# Mutating a minibinder against acylphosphatase

The target is acylphosphatase from Chromobacterium, possibly a single domain of it: MKLIARALVPSLLLAALAGSAQAAPLQAIDGTASGKVQKVGFRAMILKQAIQDNLAGSAKNTDAGTVLFSLQGKDSRLQDALKRIAQGTAKSADVKIATSAGKPVADLRTFTVVGWTSTSHGISKPYNLVFTLRDDDKKVSKKEAKREFCHILQTTLDPHDWQKAEAGCQGK

The starting minibinder: DEDEEAVVAEHLSRLPDEGTEEDFKFFNWIRTLNRLIRIVAALTGKRSEYLAQLRQLRSVEQAKAFLAFLTAEFEAALQ

Co-folded model of the target and the binder:
Amino acid sequence: MKLIARALVPSLLLAALAGSAQAAPLQAIDGTASGKVQKVGFRAMILKQAIQDNLAGSAKNTDAGTVLFSLQGKDSRLQDALKRIAQGTAKSADVKIATSAGKPVADLRTFTVVGWTSTSHGISKPYNLVFTLRDDDKKVSKKEAKREFCHILQTTLDPHDWQKAEAGCQGK
Amino acid sequence: DEDEEAVVAEHLSRLPDEGTEEDFKFFNWIRTLNRLIRIVAALTGKRSEYLAQLRQLRSVEQAKAFLAFLTAEFEAALQ
């Protein structure tokens, strides 16, 4: 199952333009989680929180047994996310979070879990699970409606999932 | 927009904290369909109906069926 593999990379183009007006007040935090934090759903928890707080960044397991993460967005949302991350997951233990000021990355519109694997659906090779920040779509005219409808499908879903429903969106 | 955000937030609240790839795929469908609803409802006026259906979705298979329904609504409105 390939929810947001490389096929979701094109969605970055739309998200980057939508958020440009807010980039100047954005802040970034780099963090390290230590304790029992690998193989306990910790990166999935960070991803869910990044989705909820609309934060860009990444999360990665290290060879040292920690989780490195970065978060970028509005300060109040960063603090909300850090509060949740410090609570850990049901299976984590002895969670300690160390943070430092991060360097904001211009035009970053994704949160990436590096090295994701899924055993339940036959994906054994690690890959990057990429989730695009919420896009605040602008109102479009009737003339543009079909183009925007197709663009959303093409940039957010796997082709296998929509081509039967709307074959007219191909290749345009 | 507040009604749409409430429906999406409701689905996000059901996403497990230790979510699987399948859980995140389903939530991606919810966000995608919400964005499509904005376009289609602007033409059909049936925003409340579409959001009620979006709120009730529980699987990718149901989301695919809703996409097919929403696409037919859209094409009819473009005629």

All structures and binding changes here are computed predictions of each variant's interface, not measurements.

## The binder's loop and helices 2 and 4

Problem 1. This step mutates proline 16 to tyrosine and lysine 25 to tyrosine. The binder's Pro16, in the loop, grazes target Lys48, while its Lys25, in helix 2, forms a salt bridge with target Asp161. Is any binding penalty predicted?

Solution. Yes, a large one, so the starting design remains the incumbent, the best so far. The variant cannot be placed reliably on the target. Losing the salt bridge may matter, but neither mutation is tested alone.

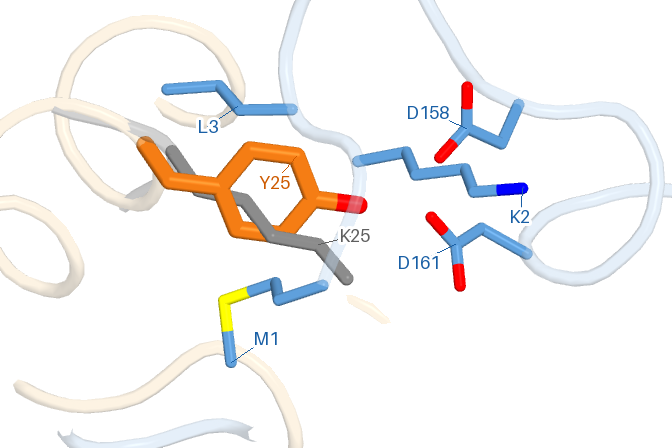
Lysine 25 to tyrosine, overlaid on the earlier pose, with the old side chain gray, the new one orange, and target residues including Asp158 and Asp161 blue. Each close-up shows one of several predicted models, with close polar atoms joined by dashes; the text goes by what most predictions agree on, which may be fewer bonds.

Problem 2. Say we mutate phenylalanine 74 to leucine in helix 4, where the ring rests against target Ala145, Lys146 and Phe149. Gain, loss, or no real change in predicted binding?

Solution. A gain, and this variant becomes the incumbent. Leu74 keeps target Lys146 and Phe149, binder Leu67 now reaches Phe149 too, and binder Leu78 moves from target Lys146 to Lys142. A smaller hydrophobic side chain probably lets the helices settle together.

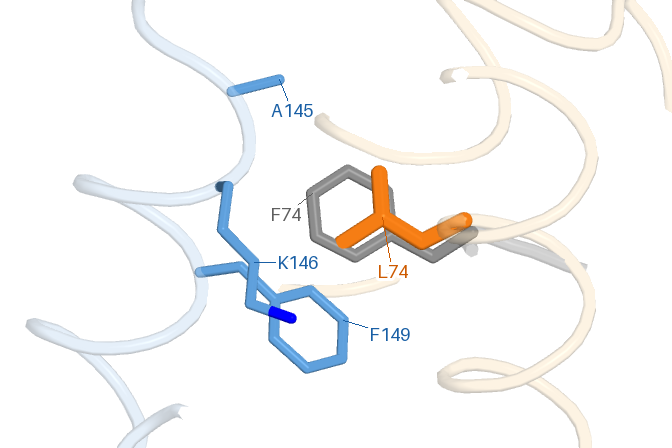
Phenylalanine 74 to leucine, with target Ala145, Lys146 and Phe149.

Problem 3. In the binder's loop, Leu15 touches target Lys48 and hydrogen-bonds to it through the backbone. Is the leucine 15 to phenylalanine variant worth synthesizing for tighter binding?

Solution. No, it is predicted to bind far worse. Phe15 lies against target Trp116 and Leu129, while binder Asp17 loses its links to target Met45, Lys48 and Arg84. The ring seems to draw the loop off its polar anchors.

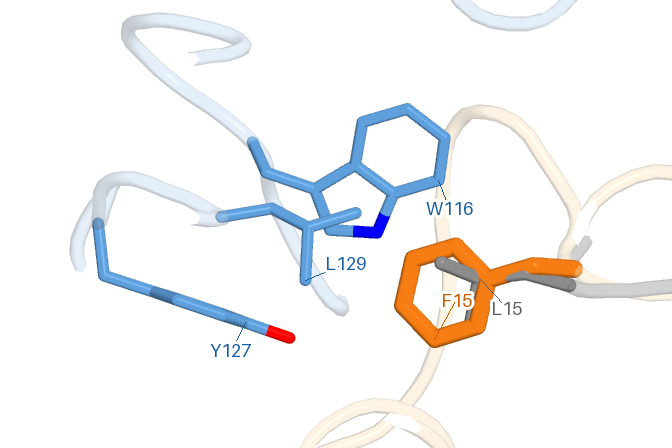
Leucine 15 to phenylalanine, superimposed, with target Trp116, Tyr127 and Leu129.

Problem 4. Binder Phe24, in helix 2, nestles among target Ala44, Leu47, Lys48 and Ile51. True or false: mutating phenylalanine 24 to leucine changes the incumbent's modelled binding very little.

Solution. False; predicted binding deteriorates sharply. Leu24 meets target Trp116 and Leu129 instead, and binder Asp17 lets go of target Met45 and Arg84. Leucine may be too small to fill the ring's place and brace the nearby loop.

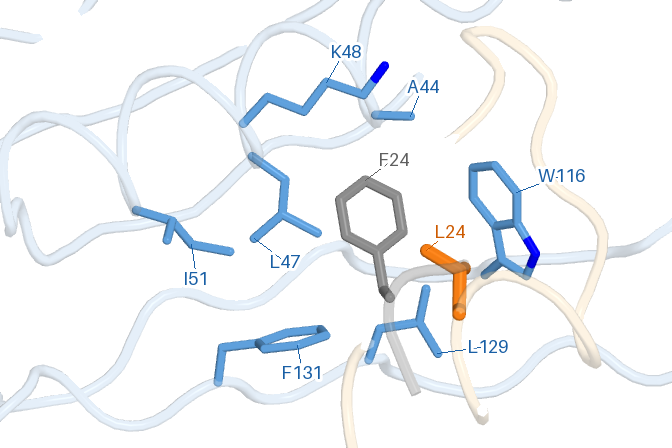
Phenylalanine 24 to leucine, with target residues including Ala44, Leu47, Lys48, Ile51, Trp116 and Leu129.

Problem 5. This step combines glutamate 22 to arginine with glutamate 75 to lysine. Glu22 hydrogen-bonds to target His121, and Glu75 sits near the like charge of target Glu166. Would swapping the incumbent for this variant improve predicted binding?

Solution. No, it is a major setback. No dependable bound arrangement emerges, so contacts cannot show which charge reversal is responsible.

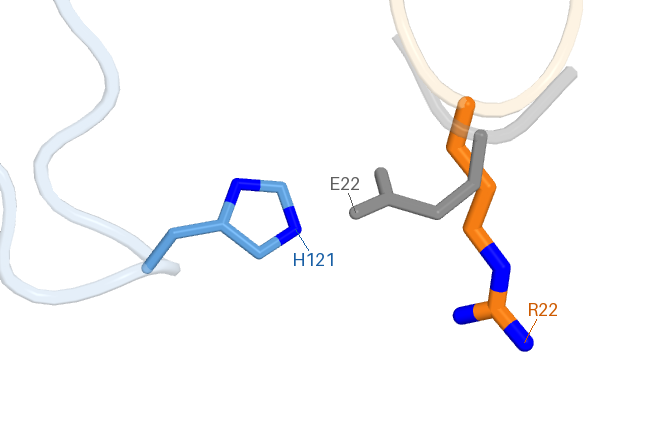
Glutamate 22 to arginine, overlaid on the earlier pose, with target His121.

Problem 6. Binder Asp17 makes a backbone hydrogen bond with target Met45 and salt bridges with target Lys48 and Arg84. How is predicted binding affected by aspartate 17 to phenylalanine?

Solution. Negatively. Phe17 leans on target Met45, but the hydrogen bond and salt bridges are gone. A hydrophobic contact apparently does not replace an acid between basic residues.

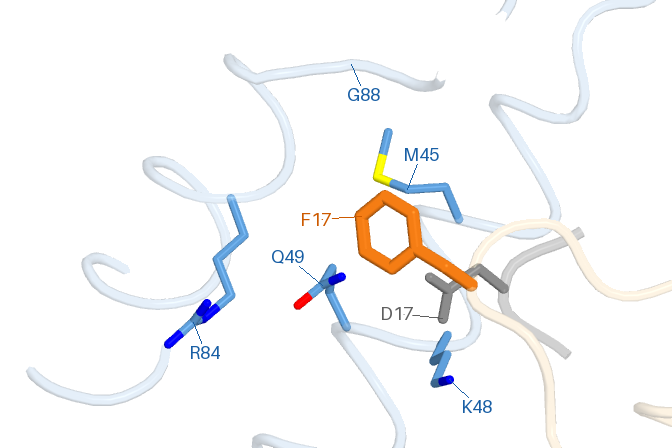
Aspartate 17 to phenylalanine, with target residues including Met45, Lys48 and Arg84.

## The middle of helix 2, with the loop and helix 4

Problem 7. This step mutates arginine 31 to glutamine and leucine 74 to tyrosine. Arg31 lies along target Phe131 and hydrogen-bonds to the backbone of target Thr132, while Leu74 touches target Lys146 and Phe149. Is a binding penalty expected?

Solution. Yes, a penalty. Gln31 touches target Phe131 and Arg134 but lacks the hydrogen bond. Tyr74 keeps leucine's partners and bonds to the backbone of target Lys146, while binder Lys25 loses its bridge to target Asp161. Either the shorter side chain at 31 or renewed bulk at 74 could be the cause.

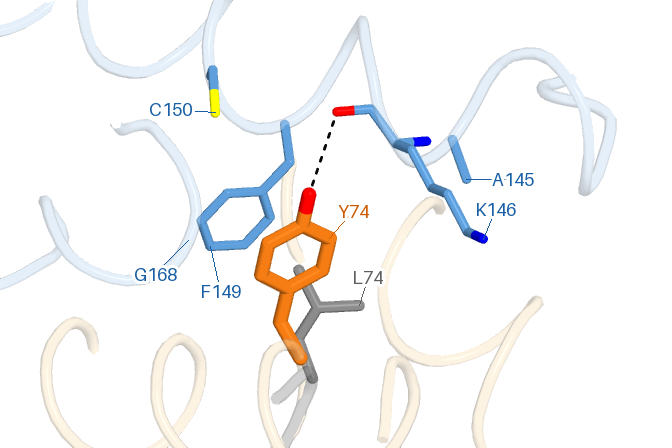
Leucine 74 to tyrosine, with target residues including Ala145, Lys146 and Phe149.

Problem 8. Say we introduce glutamate 18 to aspartate and arginine 31 to phenylalanine. Glu18, in the loop, contacts target Gly41 and Thr89, and Arg31 engages target Phe131 and Thr132. Gain, loss, or no real change in computed binding?

Solution. A gain, and both mutations join Leu74 in the incumbent. Asp18 forms a salt bridge with target Arg43, and Phe31 settles among target Leu47, Leu129, Val130 and Phe131. The binder shifts: its Leu15 leaves target Lys48, and its Glu4 and Glu5, in helix 1, reach target Arg134. A ring in a hydrophobic patch and a new charge pair could both help, but this step does not separate them.

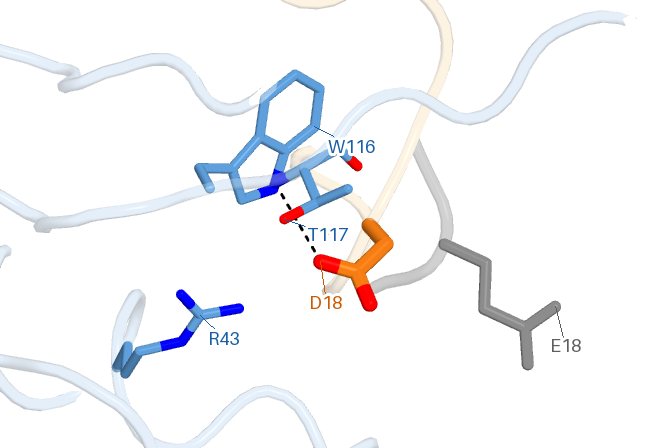
Glutamate 18 to aspartate, superimposed, with target Arg43, Trp116 and Thr117.

Problem 9. Binder Leu15 now rests against target Ala44, Trp116 and Leu129, and binder Thr71 against target Glu166. Is a variant with leucine 15 to serine and threonine 71 to valine worth making for tighter binding?

Solution. No, its predicted binding is much weaker. Ser15 only brushes target Trp116, and binder Asp17 loses hydrogen bonds to target Lys39 and Arg43. Val71 keeps target Glu166 and adds Phe149. Lost hydrophobic support in the loop is the likelier cause, though it is not isolated.

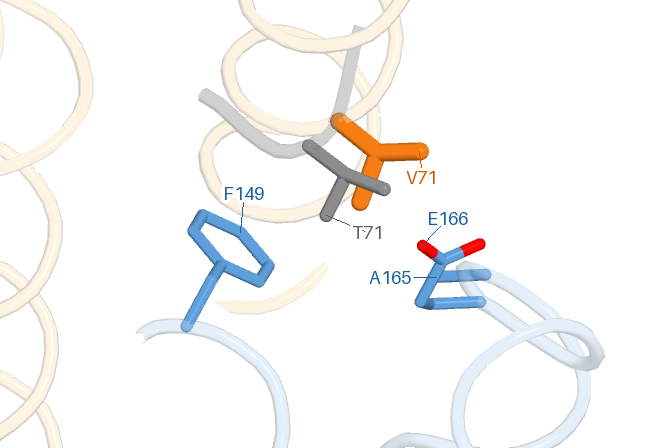
Threonine 71 to valine, with target Phe149, Ala165 and Glu166.

## Toward the ends of helix 2

Problem 10. Binder Leu43 lies against target Lys142. True or false: leucine 43 to histidine makes little difference to predicted binding.

Solution. False; it falls steeply. His43 touches target Ser141 and Lys142 and hydrogen-bonds to the backbone of Val140. Far away, binder Glu4, Leu15 and Pro16 lose contacts with target Arg134, Ala44 and Trp116, respectively. The local contacts do not explain the loss, but accommodating histidine may disturb the other end of the interface.

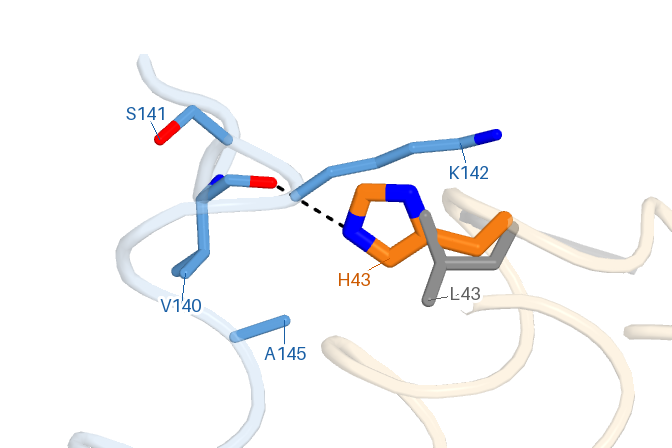
Leucine 43 to histidine, with target Val140, Ser141, Lys142 and Ala145.

Problem 11. Binder Phe27 contacts target Leu129. Would replacing the incumbent with the phenylalanine 27 to tryptophan variant improve modelled binding?

Solution. No, it is a large setback. Trp27 meets target Ile51 instead, binder Glu5 loses that same residue, and both Glu4 and Glu5 part from target Arg134. The larger ring plausibly crowds helix 1 out of place.

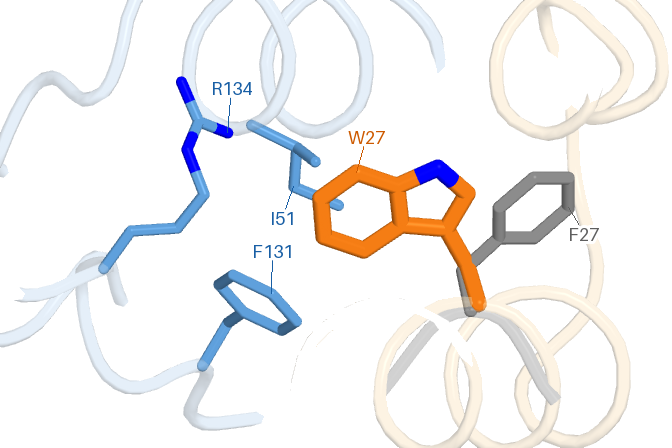
Phenylalanine 27 to tryptophan, superimposed, with target Ile51, Phe131 and Arg134.

Problem 12. Binder Asp23 touches target Trp116, and binder Phe24 touches target Trp116 and Tyr127. How does predicted binding respond to aspartate 23 to glutamate together with phenylalanine 24 to glutamate?

Solution. Very negatively. Glu23 finds no lasting partner, Glu24 forms a salt bridge with target Lys48, and binder Leu15 loses target Ala44 and Leu129. The charge pair probably cannot make up for the aromatic contacts, in keeping with the cost of removing this ring in step 4.

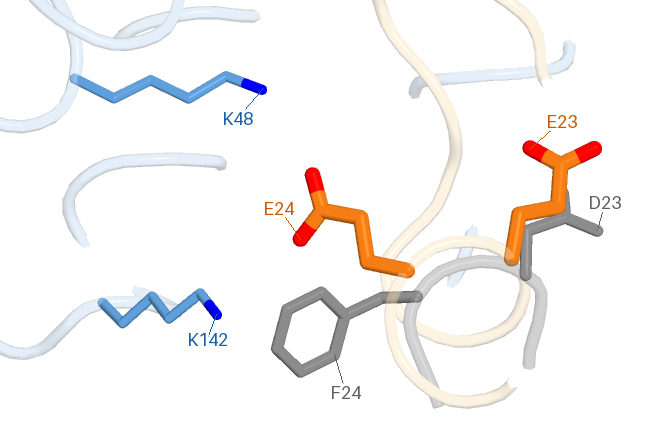
Aspartate 23 to glutamate and phenylalanine 24 to glutamate, superimposed, with target Lys48 and Lys142.

## Helix 4 at positions 74 and 75, with the loop and helix 2

Problem 13. This step mutates threonine 20 to asparagine and glutamate 75 to arginine. Thr20 skims target Trp116, while Glu75, still near target Glu166, now forms a salt bridge with target Lys146. Any predicted binding penalty?

Solution. Yes, a heavy one. Asn20 has no consistent contact, and Arg75 pairs with target Glu166. The binder shifts, and its helix 1 loses contacts with target Lys48, Ile51 and Arg134. Switching salt-bridge partners may pull it out of position, although Asn20 could contribute.

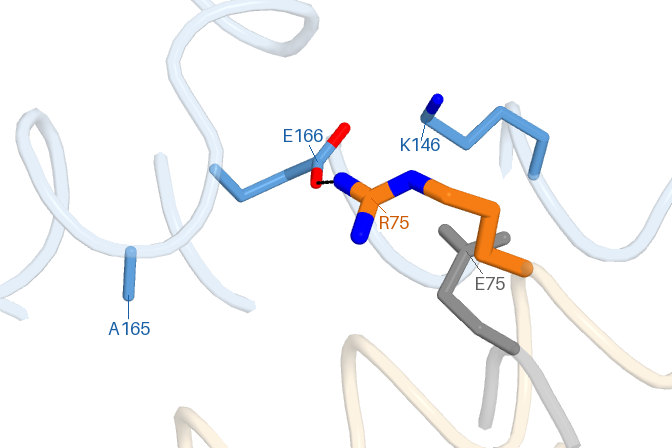
Glutamate 75 to arginine, with target Lys146, Ala165 and Glu166.

Problem 14. Say we mutate phenylalanine 31 to arginine and leucine 74 to phenylalanine. Phe31 sits among target Leu47, Leu129, Val130 and Phe131, and Leu74 against target Lys146 and Phe149. Gain, loss, or no real change in expected binding?

Solution. A large loss. Arg31 regains the backbone of target Thr132, Phe74 regains target Ala145, and the binder shifts back toward its starting contacts. This variant differs from the start only by Asp18, which suggests that Asp18 alone cannot hold the incumbent's pose.

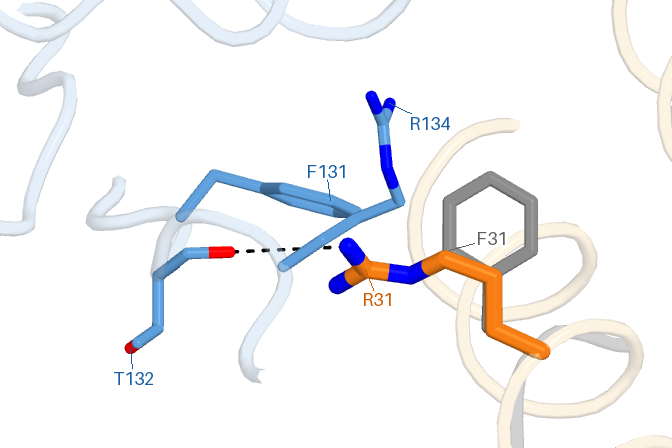
Phenylalanine 31 to arginine, superimposed, with target Phe131, Thr132 and Arg134.

Problem 15. Binder Asn34 just reaches target Phe131, and binder Glu75 pairs with target Lys146 near Glu166. If tighter binding is the goal, is asparagine 34 to arginine with glutamate 75 to glutamine worth synthesizing?

Solution. No, it is expected to bind far worse. Arg34 only grazes target Arg134, and Gln75 has no stable partner. The pose shifts, costing helix 1 contacts with target Ile51, Phe131 and Arg134. The missing salt bridge, or a new positive charge near target Arg134, may be responsible.

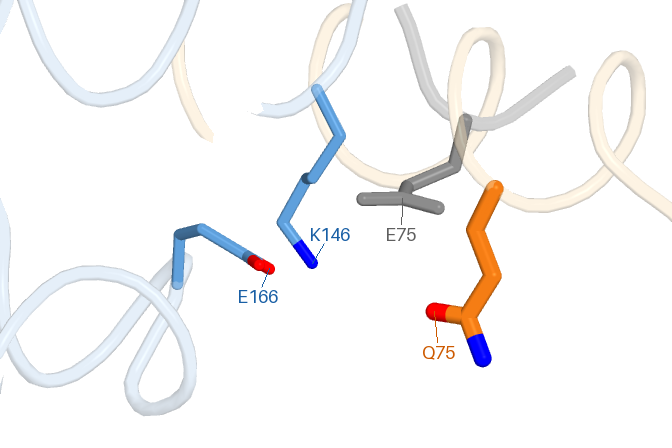
Glutamate 75 to glutamine, with target Lys146 and Glu166.

## The whole interface

The best design comes from step 8 and is predicted to bind far better than the start, with a confidently modelled interface. It carries glutamate 18 to aspartate, arginine 31 to phenylalanine and phenylalanine 74 to leucine.

Its sequence: DEDEEAVVAEHLSRLPDDGTEEDFKFFNWIFTLNRLIRIVAALTGKRSEYLAQLRQLRSVEQAKAFLAFLTAELEAALQ

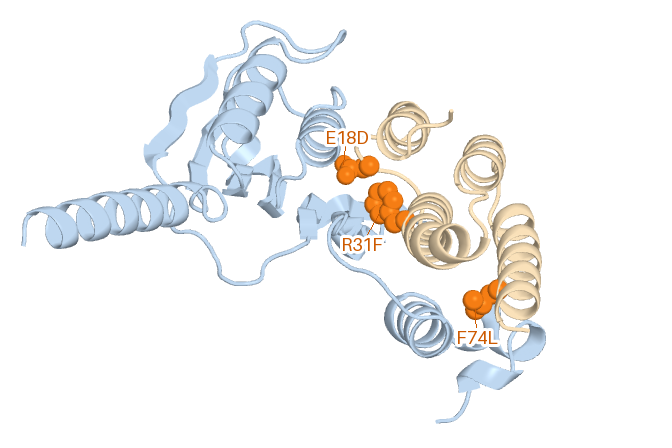
The final complex, with the target pale blue, the binder pale orange, and binder Asp18, Phe31 and Leu74 as orange spheres.

The predictions favor well-fitted hydrophobic side chains on two target surfaces. Binder Leu15, Phe24, Phe27 and Phe31 cover the patch around target Leu47, Trp116, Leu129 and Phe131. Binder Leu36, Ile39, Val40, Leu67 and Leu74 surround target Phe149, with Leu43 at the edge. Size appears to matter in both directions: leucine is favored over phenylalanine at 15 and 74, but phenylalanine over leucine at 24 and over tryptophan at 27.

Around these patches, the favored design uses acidic side chains. Its Asp17 hydrogen-bonds to the target backbone at Lys39 and Gly41, and its Glu5, Asp18 and Glu75 pair with target Arg134, Arg43 and Lys146, respectively. The evidence at 18, 31 and 75 comes from paired mutations, and that at unmutated positions from contacts alone.

The predictions argue against polar replacements at binder positions 15, 24 and 43, an aromatic ring at 17, and neutralizing or reversing Glu75. They also caution against gaining a local hydrogen bond or salt bridge at the expense of the contacts made by the binder's loop and helix 1.